# Editing a nanobody against a Hymenobacter DUF4168 domain-containing protein

Target, the DUF4168 domain-containing protein: MKAKSYILLAVFALFSTTSVMAGGPGDSPLATRAKTMTQQIAAKTHLNEGQYLKVKQLNLQMLTAVETLKKQRNMDTEAVDKQMAEIQDHYEWDLAAILWPRQMVAYREAKASMTAVNLR

Starting nanobody (both chains are numbered sequentially): DVQLVESGGGLVQPGGSLRLSCAASGDVSSINSMGWYRQAPGKQRELVATINNLGATRYADSVKGRFTISRDNAKNTVYLQMNSLRPEDTAVYYCNAYTLSSRGVFKNYWGQGTLVTVSS

The two are predicted to dock like this:
């Protein structure tokens, strides 16, 4: 008869009394969202390597601006909406400078279906 | 903060040319785009031309083919070459900078304006 041995691993959730270190550079939720958004755009527009890097940086910049705007406590909803529209307009202007015209058409057709960010 | 200094305005005959300059100083690394707006007496300020950090341009329909915006990145200066000037181009021309801070806050900065008069 075969004998099977299992080693049971204890599940740990214990932390020492020392502080828990925050993640290093590149671990931010915004950086992760920027990467995801860039991958979705690349899938629809077929970015080359140089375009991909520029779009990733642009996406991080835009998402940072959106997050900062959402945290401002001194603005009413209409003021927030106006500034959000300005951020989106400048983003798309910069994006159009990176993409070829046909890629920009593909981006605009796909924009409503993208799940990473919709800045309406 | 960003400071903008315009120069180059003046009196010119119809069909003539002028070149406006706008030098930016201060936190110039935050500048995302620069451009020119104009305001005629009794009218709202309107876009004339803008240029972003990637060299993409936008023009009002009324000036396309006659006006050219350009920039000198080393001097943080934008230029507006105005050719084939018409009396309806008479206005105060304002330099604008759209900035995005490292904290994700955008702002518009304006120069004090330079007067352009097109008259015989």
């Amino acid at each position: 008869m075969k004998a099977k041995s299992y080693i049971l691993l204890a599940v740990f959730a214990l932390f020492s009394t020392t502080s828990v270190m925050a993640g290093g550079p590149g671990d931010s939720p915004l950086a992760t969202r920027a990467k995801t958004m860039t991958q979705q755009i690349a899938a629809k527009t077929h970015l080359n390597e140089g375009q991909y890097l520029k779009v990733k940086q642009l996406n991080l910049q835009m998402l940072t601006a959106v997050e900062t705007l959402k945290k401002q406590r001194n603005m009413d909803t209409e003021a927030v909406d106006k500034q959000m529209a300005e951020i989106q307009d400048h983003y798309e202007w910069d994006l159009a400078a990176i993409l070829w015209p046909r890629q920009m058409v593909a981006y605009r057709e796909a924009k409503a279906s993208m799940t990473a960010v919709n800045l309406r | 903060d960003v400071q903008l200094v315009e120069s180059g305005g003046g009196l010119v005959q119809p069909g003539g040319s002028l070149r406006l300059s706008c030098a930016a100083s201060g936190d110039v690394s935050s500048i995302n785009s620069m451009g020119w707006y104009r305001q005629a007496p009794g009218k709202q300020r309107e876009l004339v031309a803008t240029i972003n950090n990637l060299g993409a341009t936008r023009y009002a329909d009324s000036v396309k083919g006659r006006f050219t915006i350009s920039r000198d990145n080393a001097k943080n200066t934008v230029y507006l070459q105005m050719n084939s000037l018409r009396p309806e181009d008479t206005a105060v021309y304002y330099c604008n900078a759209y900035t995005l801070s490292s904290r994700g806050v955008f702002k518009n900065y304006w120069g004090q304006g330079t007067l352009v008069t097109v008259s015989s």

Nothing here was measured: every structure and every effect on binding is a prediction.

## T50→V + L54→Y

Both binder residues lay in CDR2, T50 against target W93 and L54 against target D94, A97 and I98. The complex bearing these edits was predicted to be tighter than the starting one, making this variant the best design so far.

The contact partners were unchanged. Valine may suit the tryptophan ring better than polar threonine, and tyrosine may cover more helix surface, but neither edit was tested alone.

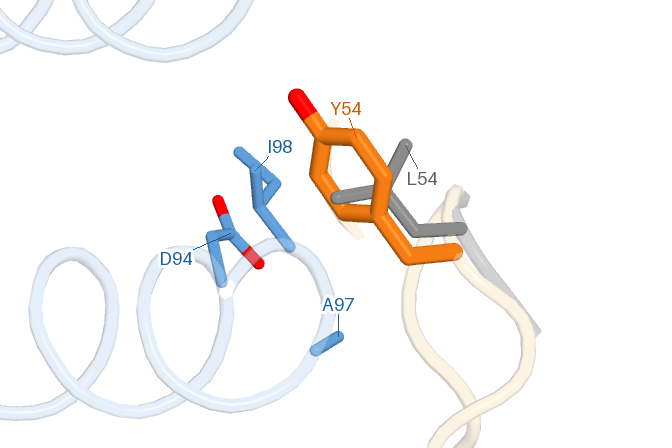
Binder L54→Y beside target D94, A97 and I98, with the old side chain gray, the new one orange and target residues blue. These views use one predicted model apiece and draw its polar contacts as dashes; some don't hold up in repeat predictions, and the text doesn't count them.

## S102→R + R103→K + F106→I

In the binder's CDR3, S102 grazed target T64, the R103 backbone hydrogen-bonded to target T68, and F106 rested on target Q83 and I87. Given these edits, the variant was expected to far surpass the best design so far, and all three were carried forward.

Positions 102 and 103 kept their contacts, I106 retained only I87, and binder N32 lost a hydrogen bond to target D94. These changes do not explain the gain.

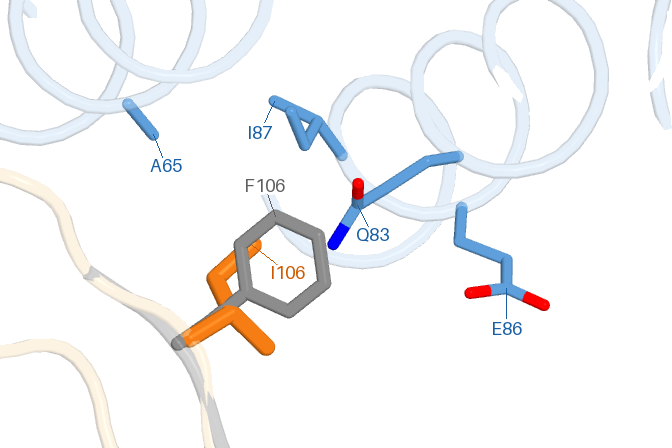
Binder F106→I with target A65, Q83, E86 and I87.

## Y54→K + G104→N

Binder Y54 covered target D94, A97 and I98, while G104 in CDR3 brushed target T64, A65 and T68. With both edits, predicted binding dropped far below the best design so far.

No reliable binding arrangement emerged. Losing the ring or the flexible glycine could each have hurt.

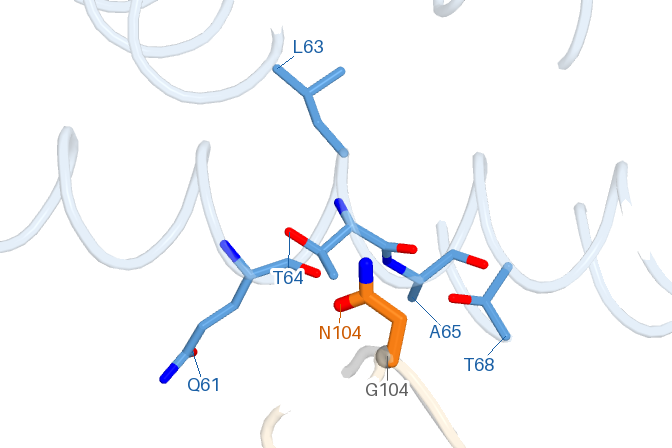
Binder G104→N, overlaid on the earlier design's pose, near target Q61, T64, A65 and T68.

## I106→Q

Binder I106 leaned on target I87. The nanobody carrying glutamine roughly matched the best design so far in predicted binding, and the edit was not kept.

Q106 still touched I87 and hydrogen-bonded to both the side chain and backbone of target Q83. Those bonds may only have repaid the cost of pulling an amide out of water.

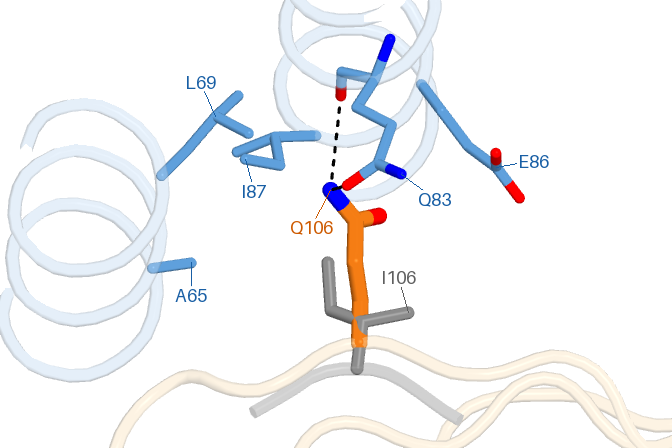
Binder I106→Q with target Q83, E86 and I87.

## A56→D

Binder A56, in CDR2, sat against target W93. With aspartate in its place, predicted affinity fell sharply.

D56 hydrogen-bonded to W93 and touched target A97, while binder Y98 reached target E86. Despite the added contacts, placing a negative charge against a nonpolar patch on an acidic helix was probably costly.

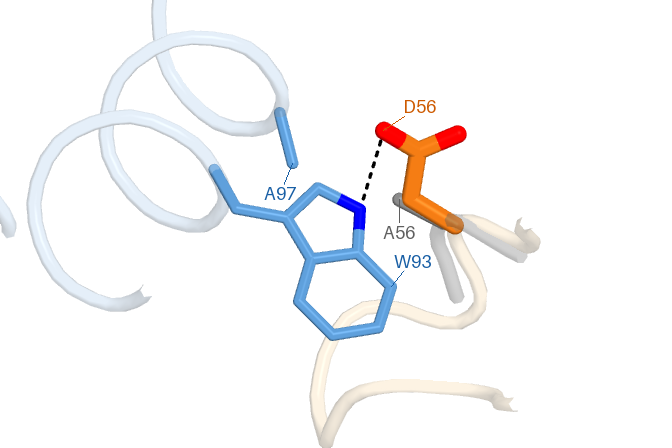
Binder A56→D with target W93 and A97.

## V50→T + Y54→I + K103→S

Binder V50 touched target W93, Y54 spanned target D94, A97 and I98, and the K103 backbone bonded to target T68. In the model, this variant looked like a long step backward.

T50 and S103 preserved their contacts, but I54 no longer reached D94. Binder N32 bonded to D94 and binder Y98 touched target E86. Giving up both earlier CDR2 edits plausibly drove the loss.

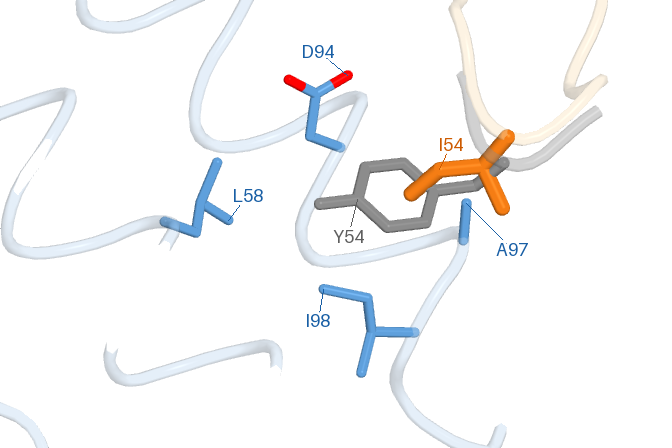
Binder Y54→I with target L58, D94, A97 and I98.

## N32→A + S33→Y + G104→S

In the binder's CDR1, N32 lightly touched target Q61, H90 and D94, and S33 met target W93. Binder G104 skimmed target T64, A65 and T68. The edited complex was predicted to be much looser than with the best design so far.

Y33 lay against W93 and H90 and hydrogen-bonded to the latter. However, A32 and S104 had no lasting contacts, and the bond from binder K103 to T68 vanished, suggesting a displaced CDR3.

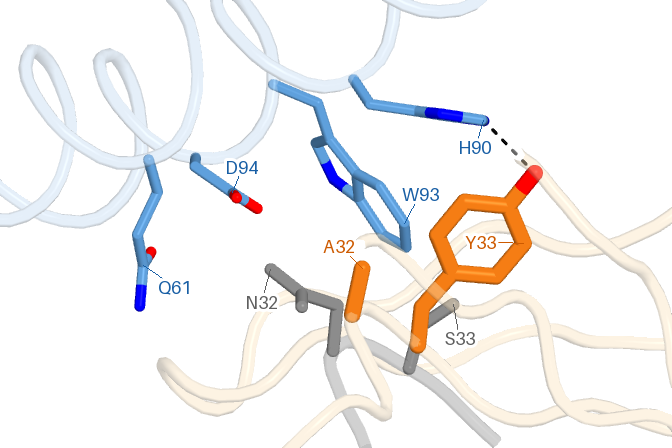
Binder S33→Y and N32→A with target Q61, H90, W93 and D94.

## K103→S

Binder K103 held target T68 through a backbone hydrogen bond. Given serine here, the variant was expected to roughly equal the best design so far, and lysine stayed.

The bond survived, as it needs no particular side chain. This also suggests that the loss with V50→T + Y54→I + K103→S arose in CDR2.

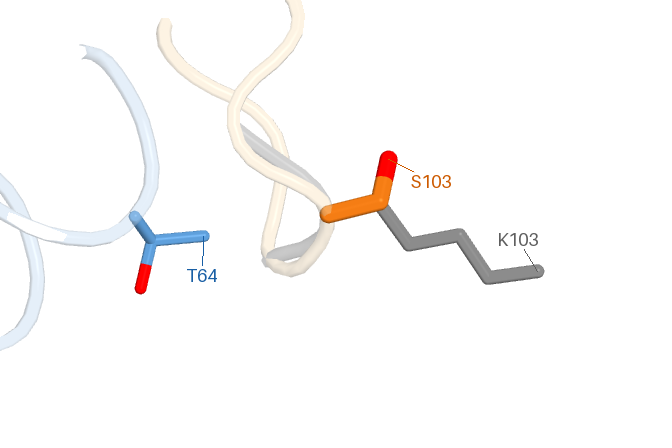
Binder K103→S near target T64.

## Y54→P

Binder Y54 lay across target D94, A97 and I98. Proline sent predicted binding steeply down.

P54 reached only A97, and a new contact between binder Y98 and target E86 did not compensate. Proline probably covered too little surface, and may also have strained the loop.

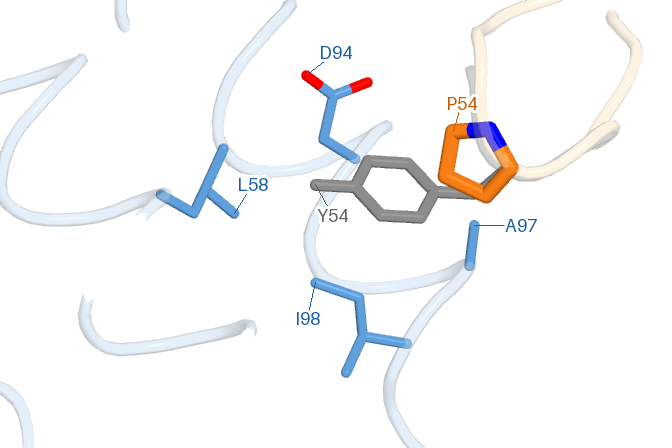
Binder Y54→P with target L58, D94, A97 and I98.

## N32→Y + A56→L + R58→K

Binder N32 grazed target Q61, H90 and D94. A56 and R58 both touched target W93, and R58 formed a salt bridge with target D89. The nanobody carrying these edits badly underperformed the best design so far in predicted binding.

The model could not place it with confidence. Two bulkier side chains may have crowded the interface, though no single edit can be blamed.

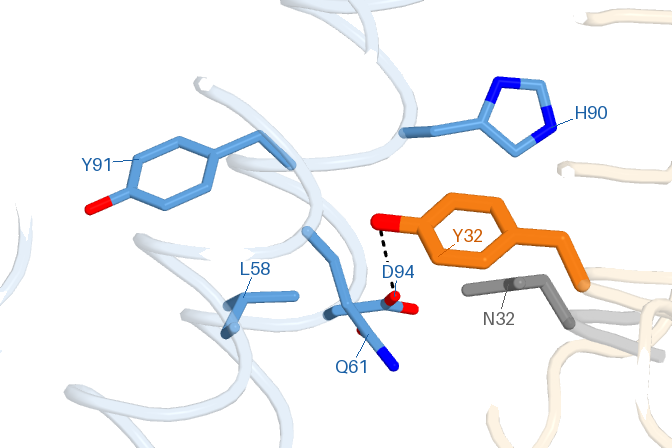
Binder N32→Y with target L58, Q61, H90, Y91 and D94.

## L100→I

Binder L100, in CDR3, rested against target Q61. With isoleucine, predicted affinity rose, and this variant became the best design so far.

I100 kept that contact, and binder N32 gained a hydrogen bond to Q61. Branching closer to the backbone may have steadied the loop or positioned Q61 for this bond.

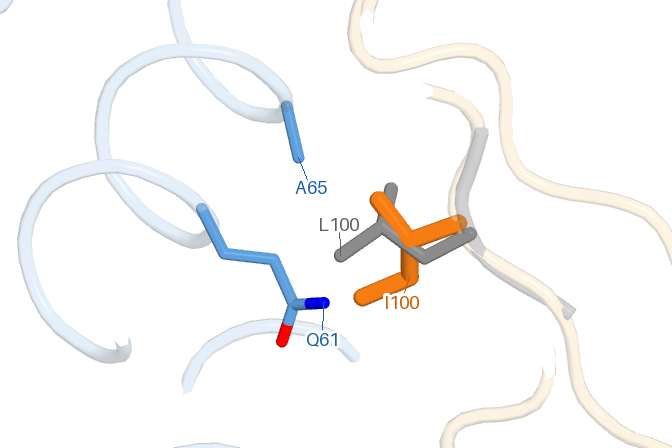
Binder L100→I with target Q61 and A65.

## V50→L + K103→Q

Binder V50 met target W93, and the K103 backbone bonded to target T68. Computationally, this pair looked like a wash, and it was not kept.

Both contacts persisted. Unless the edits offset each other, position 50 accepted a slightly larger aliphatic group and position 103 again tolerated a new side chain.

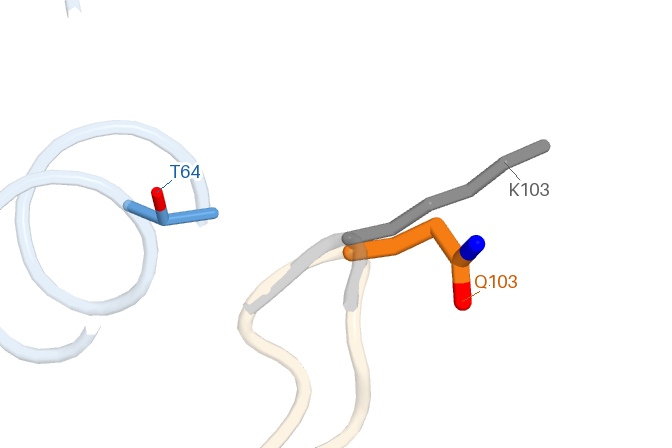
Binder K103→Q near target T64.

## R58→K + I100→L

Binder R58 paired with target D89 and lay against target W93, while I100 touched target Q61. This complex was predicted to be looser than with the best design so far.

K58 kept W93 but lost the salt bridge. L100 still touched Q61, but binder N32's bond to Q61 disappeared. Since reverting position 100 undid a known predicted gain, lysine's share of the loss is uncertain.

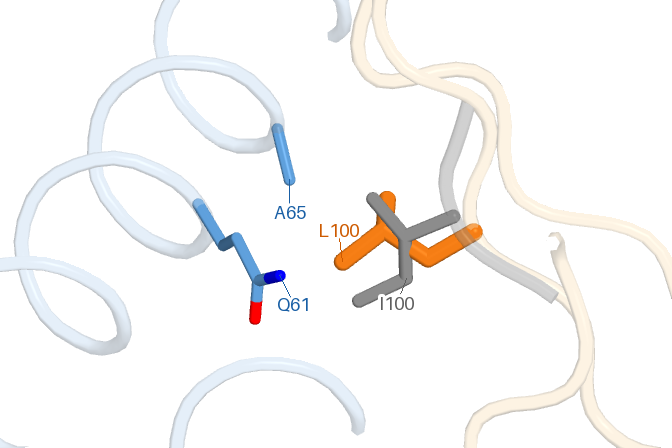
Binder I100→L with target Q61 and A65.

## I100→F + I106→H

These binder isoleucines contacted target Q61 and I87, respectively. Given rings at both positions, the variant was expected to fall far short of the best design so far.

Contacts actually grew: F100 added target A65, H106 touched and hydrogen-bonded to target Q83, and binder Y98 reached target E86. That does not explain the loss, although the rings may have fitted CDR3 poorly.

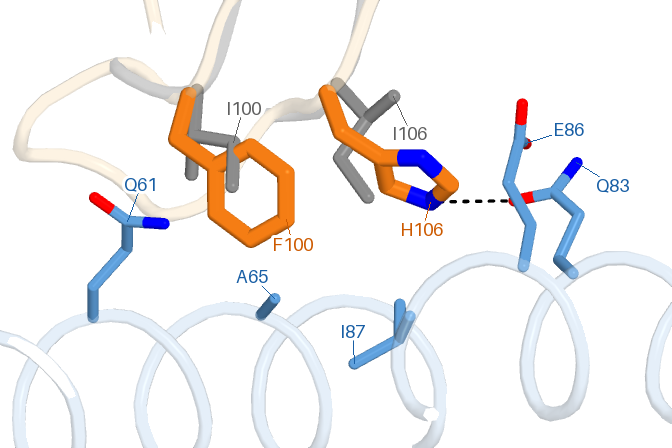
Binder I106→H and I100→F with target Q61, A65, Q83, E86 and I87.

## G104→L

Binder G104 made glancing contact with target T64, A65 and T68. With leucine here, predicted binding went far down.

L104 found no stable partner, and binder K103 lost its bond to T68. Glycine probably allows a turn or close approach that side chains prevent, consistent with the losses in the variants containing N104 and S104.

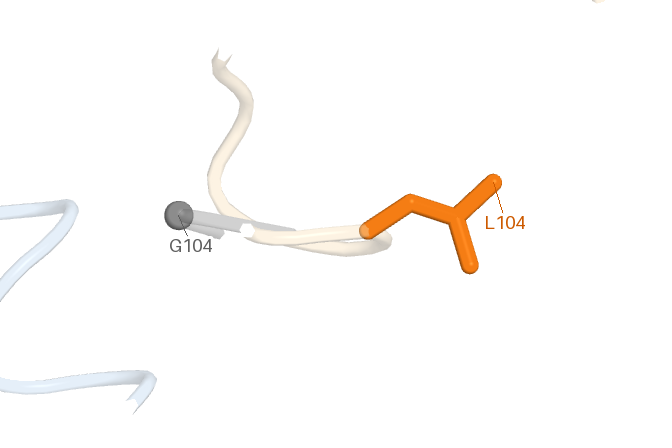
Binder G104→L, with the old binder overlaid on the new pose and no target residue near enough to draw.

## R58→S + V105→T

Binder R58 engaged target D89 and W93, whereas V105 in CDR3 only brushed target T68. The nanobody carrying both edits underperformed the best design so far in predicted binding.

S58 lost the salt bridge and scarcely reached W93. T105 remained peripheral, and binder I106 picked up target Q83. Losing arginine is the likelier cause, though it was not isolated.

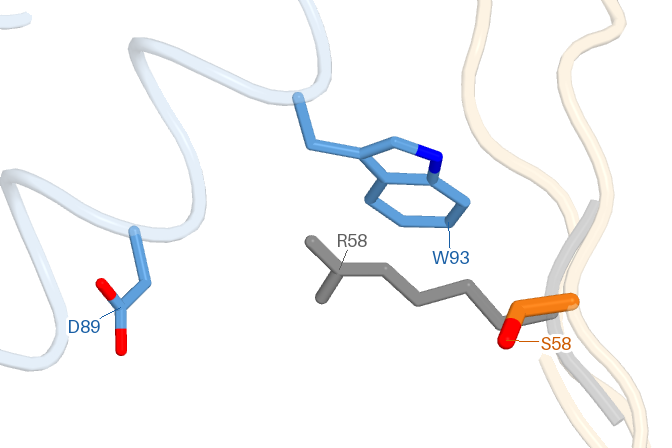
Binder R58→S with target D89 and W93.

## S33→G + A56→R + Y98→V

Binder S33 and A56 both touched target W93, and Y98 in CDR3 lay against target H90. With these edits, predicted affinity fell steeply.

No dependable pose was found. Arginine may have crowded W93 while the two smaller residues left gaps, but their effects cannot be separated.

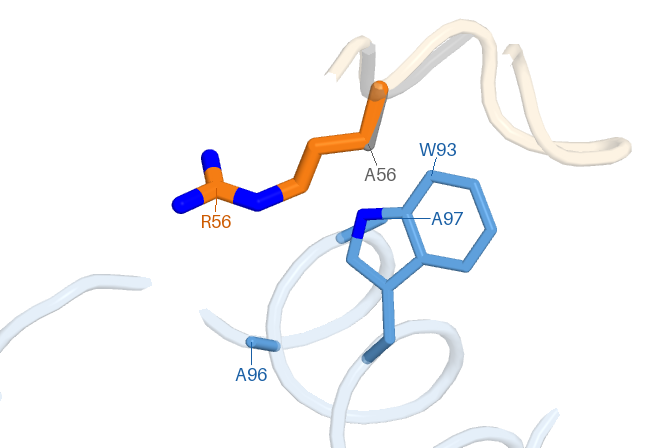
Binder A56→R, overlaid on the earlier design's pose, with target W93, A96 and A97.

## The final design and what the target wants

The best design overall carried T50→V + L54→Y + L100→I + S102→R + R103→K + F106→I. It was predicted to bind far better than the start, with a confidently modelled interface.

Final sequence: DVQLVESGGGLVQPGGSLRLSCAASGDVSSINSMGWYRQAPGKQRELVAVINNYGATRYADSVKGRFTISRDNAKNTVYLQMNSLRPEDTAVYYCNAYTISRKGVIKNYWGQGTLVTVSS

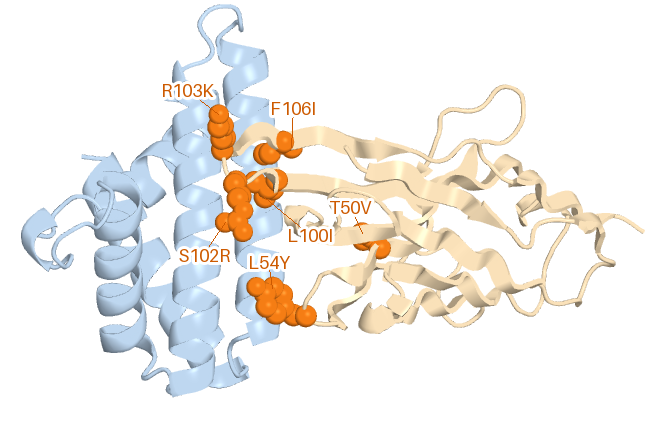
The final complex, with the target pale blue, the binder pale orange and side chains that differ from the start as orange spheres.

The predictions favor surrounding target W93 with binder S33, N52, an aliphatic residue at 50, a small uncharged one at 56, and R58, which also pairs with target D89. Binder position 54 appears to want a broad ring over target D94, A97 and I98. Binder N32 supplies hydrogen bonds to target Q61, H90 and D94, with N52 also bonding to D94.

In the binder's CDR3, they favor Y98 against target H90, isoleucine at 100 against target Q61, and glycine at 104, which seems to preserve the backbone bond from 103 to target T68. Position 103 tolerates several polar side chains, and 106 accepts isoleucine or glutamine against target I87.

The clearest edits to avoid are aspartate at binder position 56, proline at 54 and a bulky residue at 104. Extra contacts alone were a poor guide, since several variants gained them while losing predicted affinity.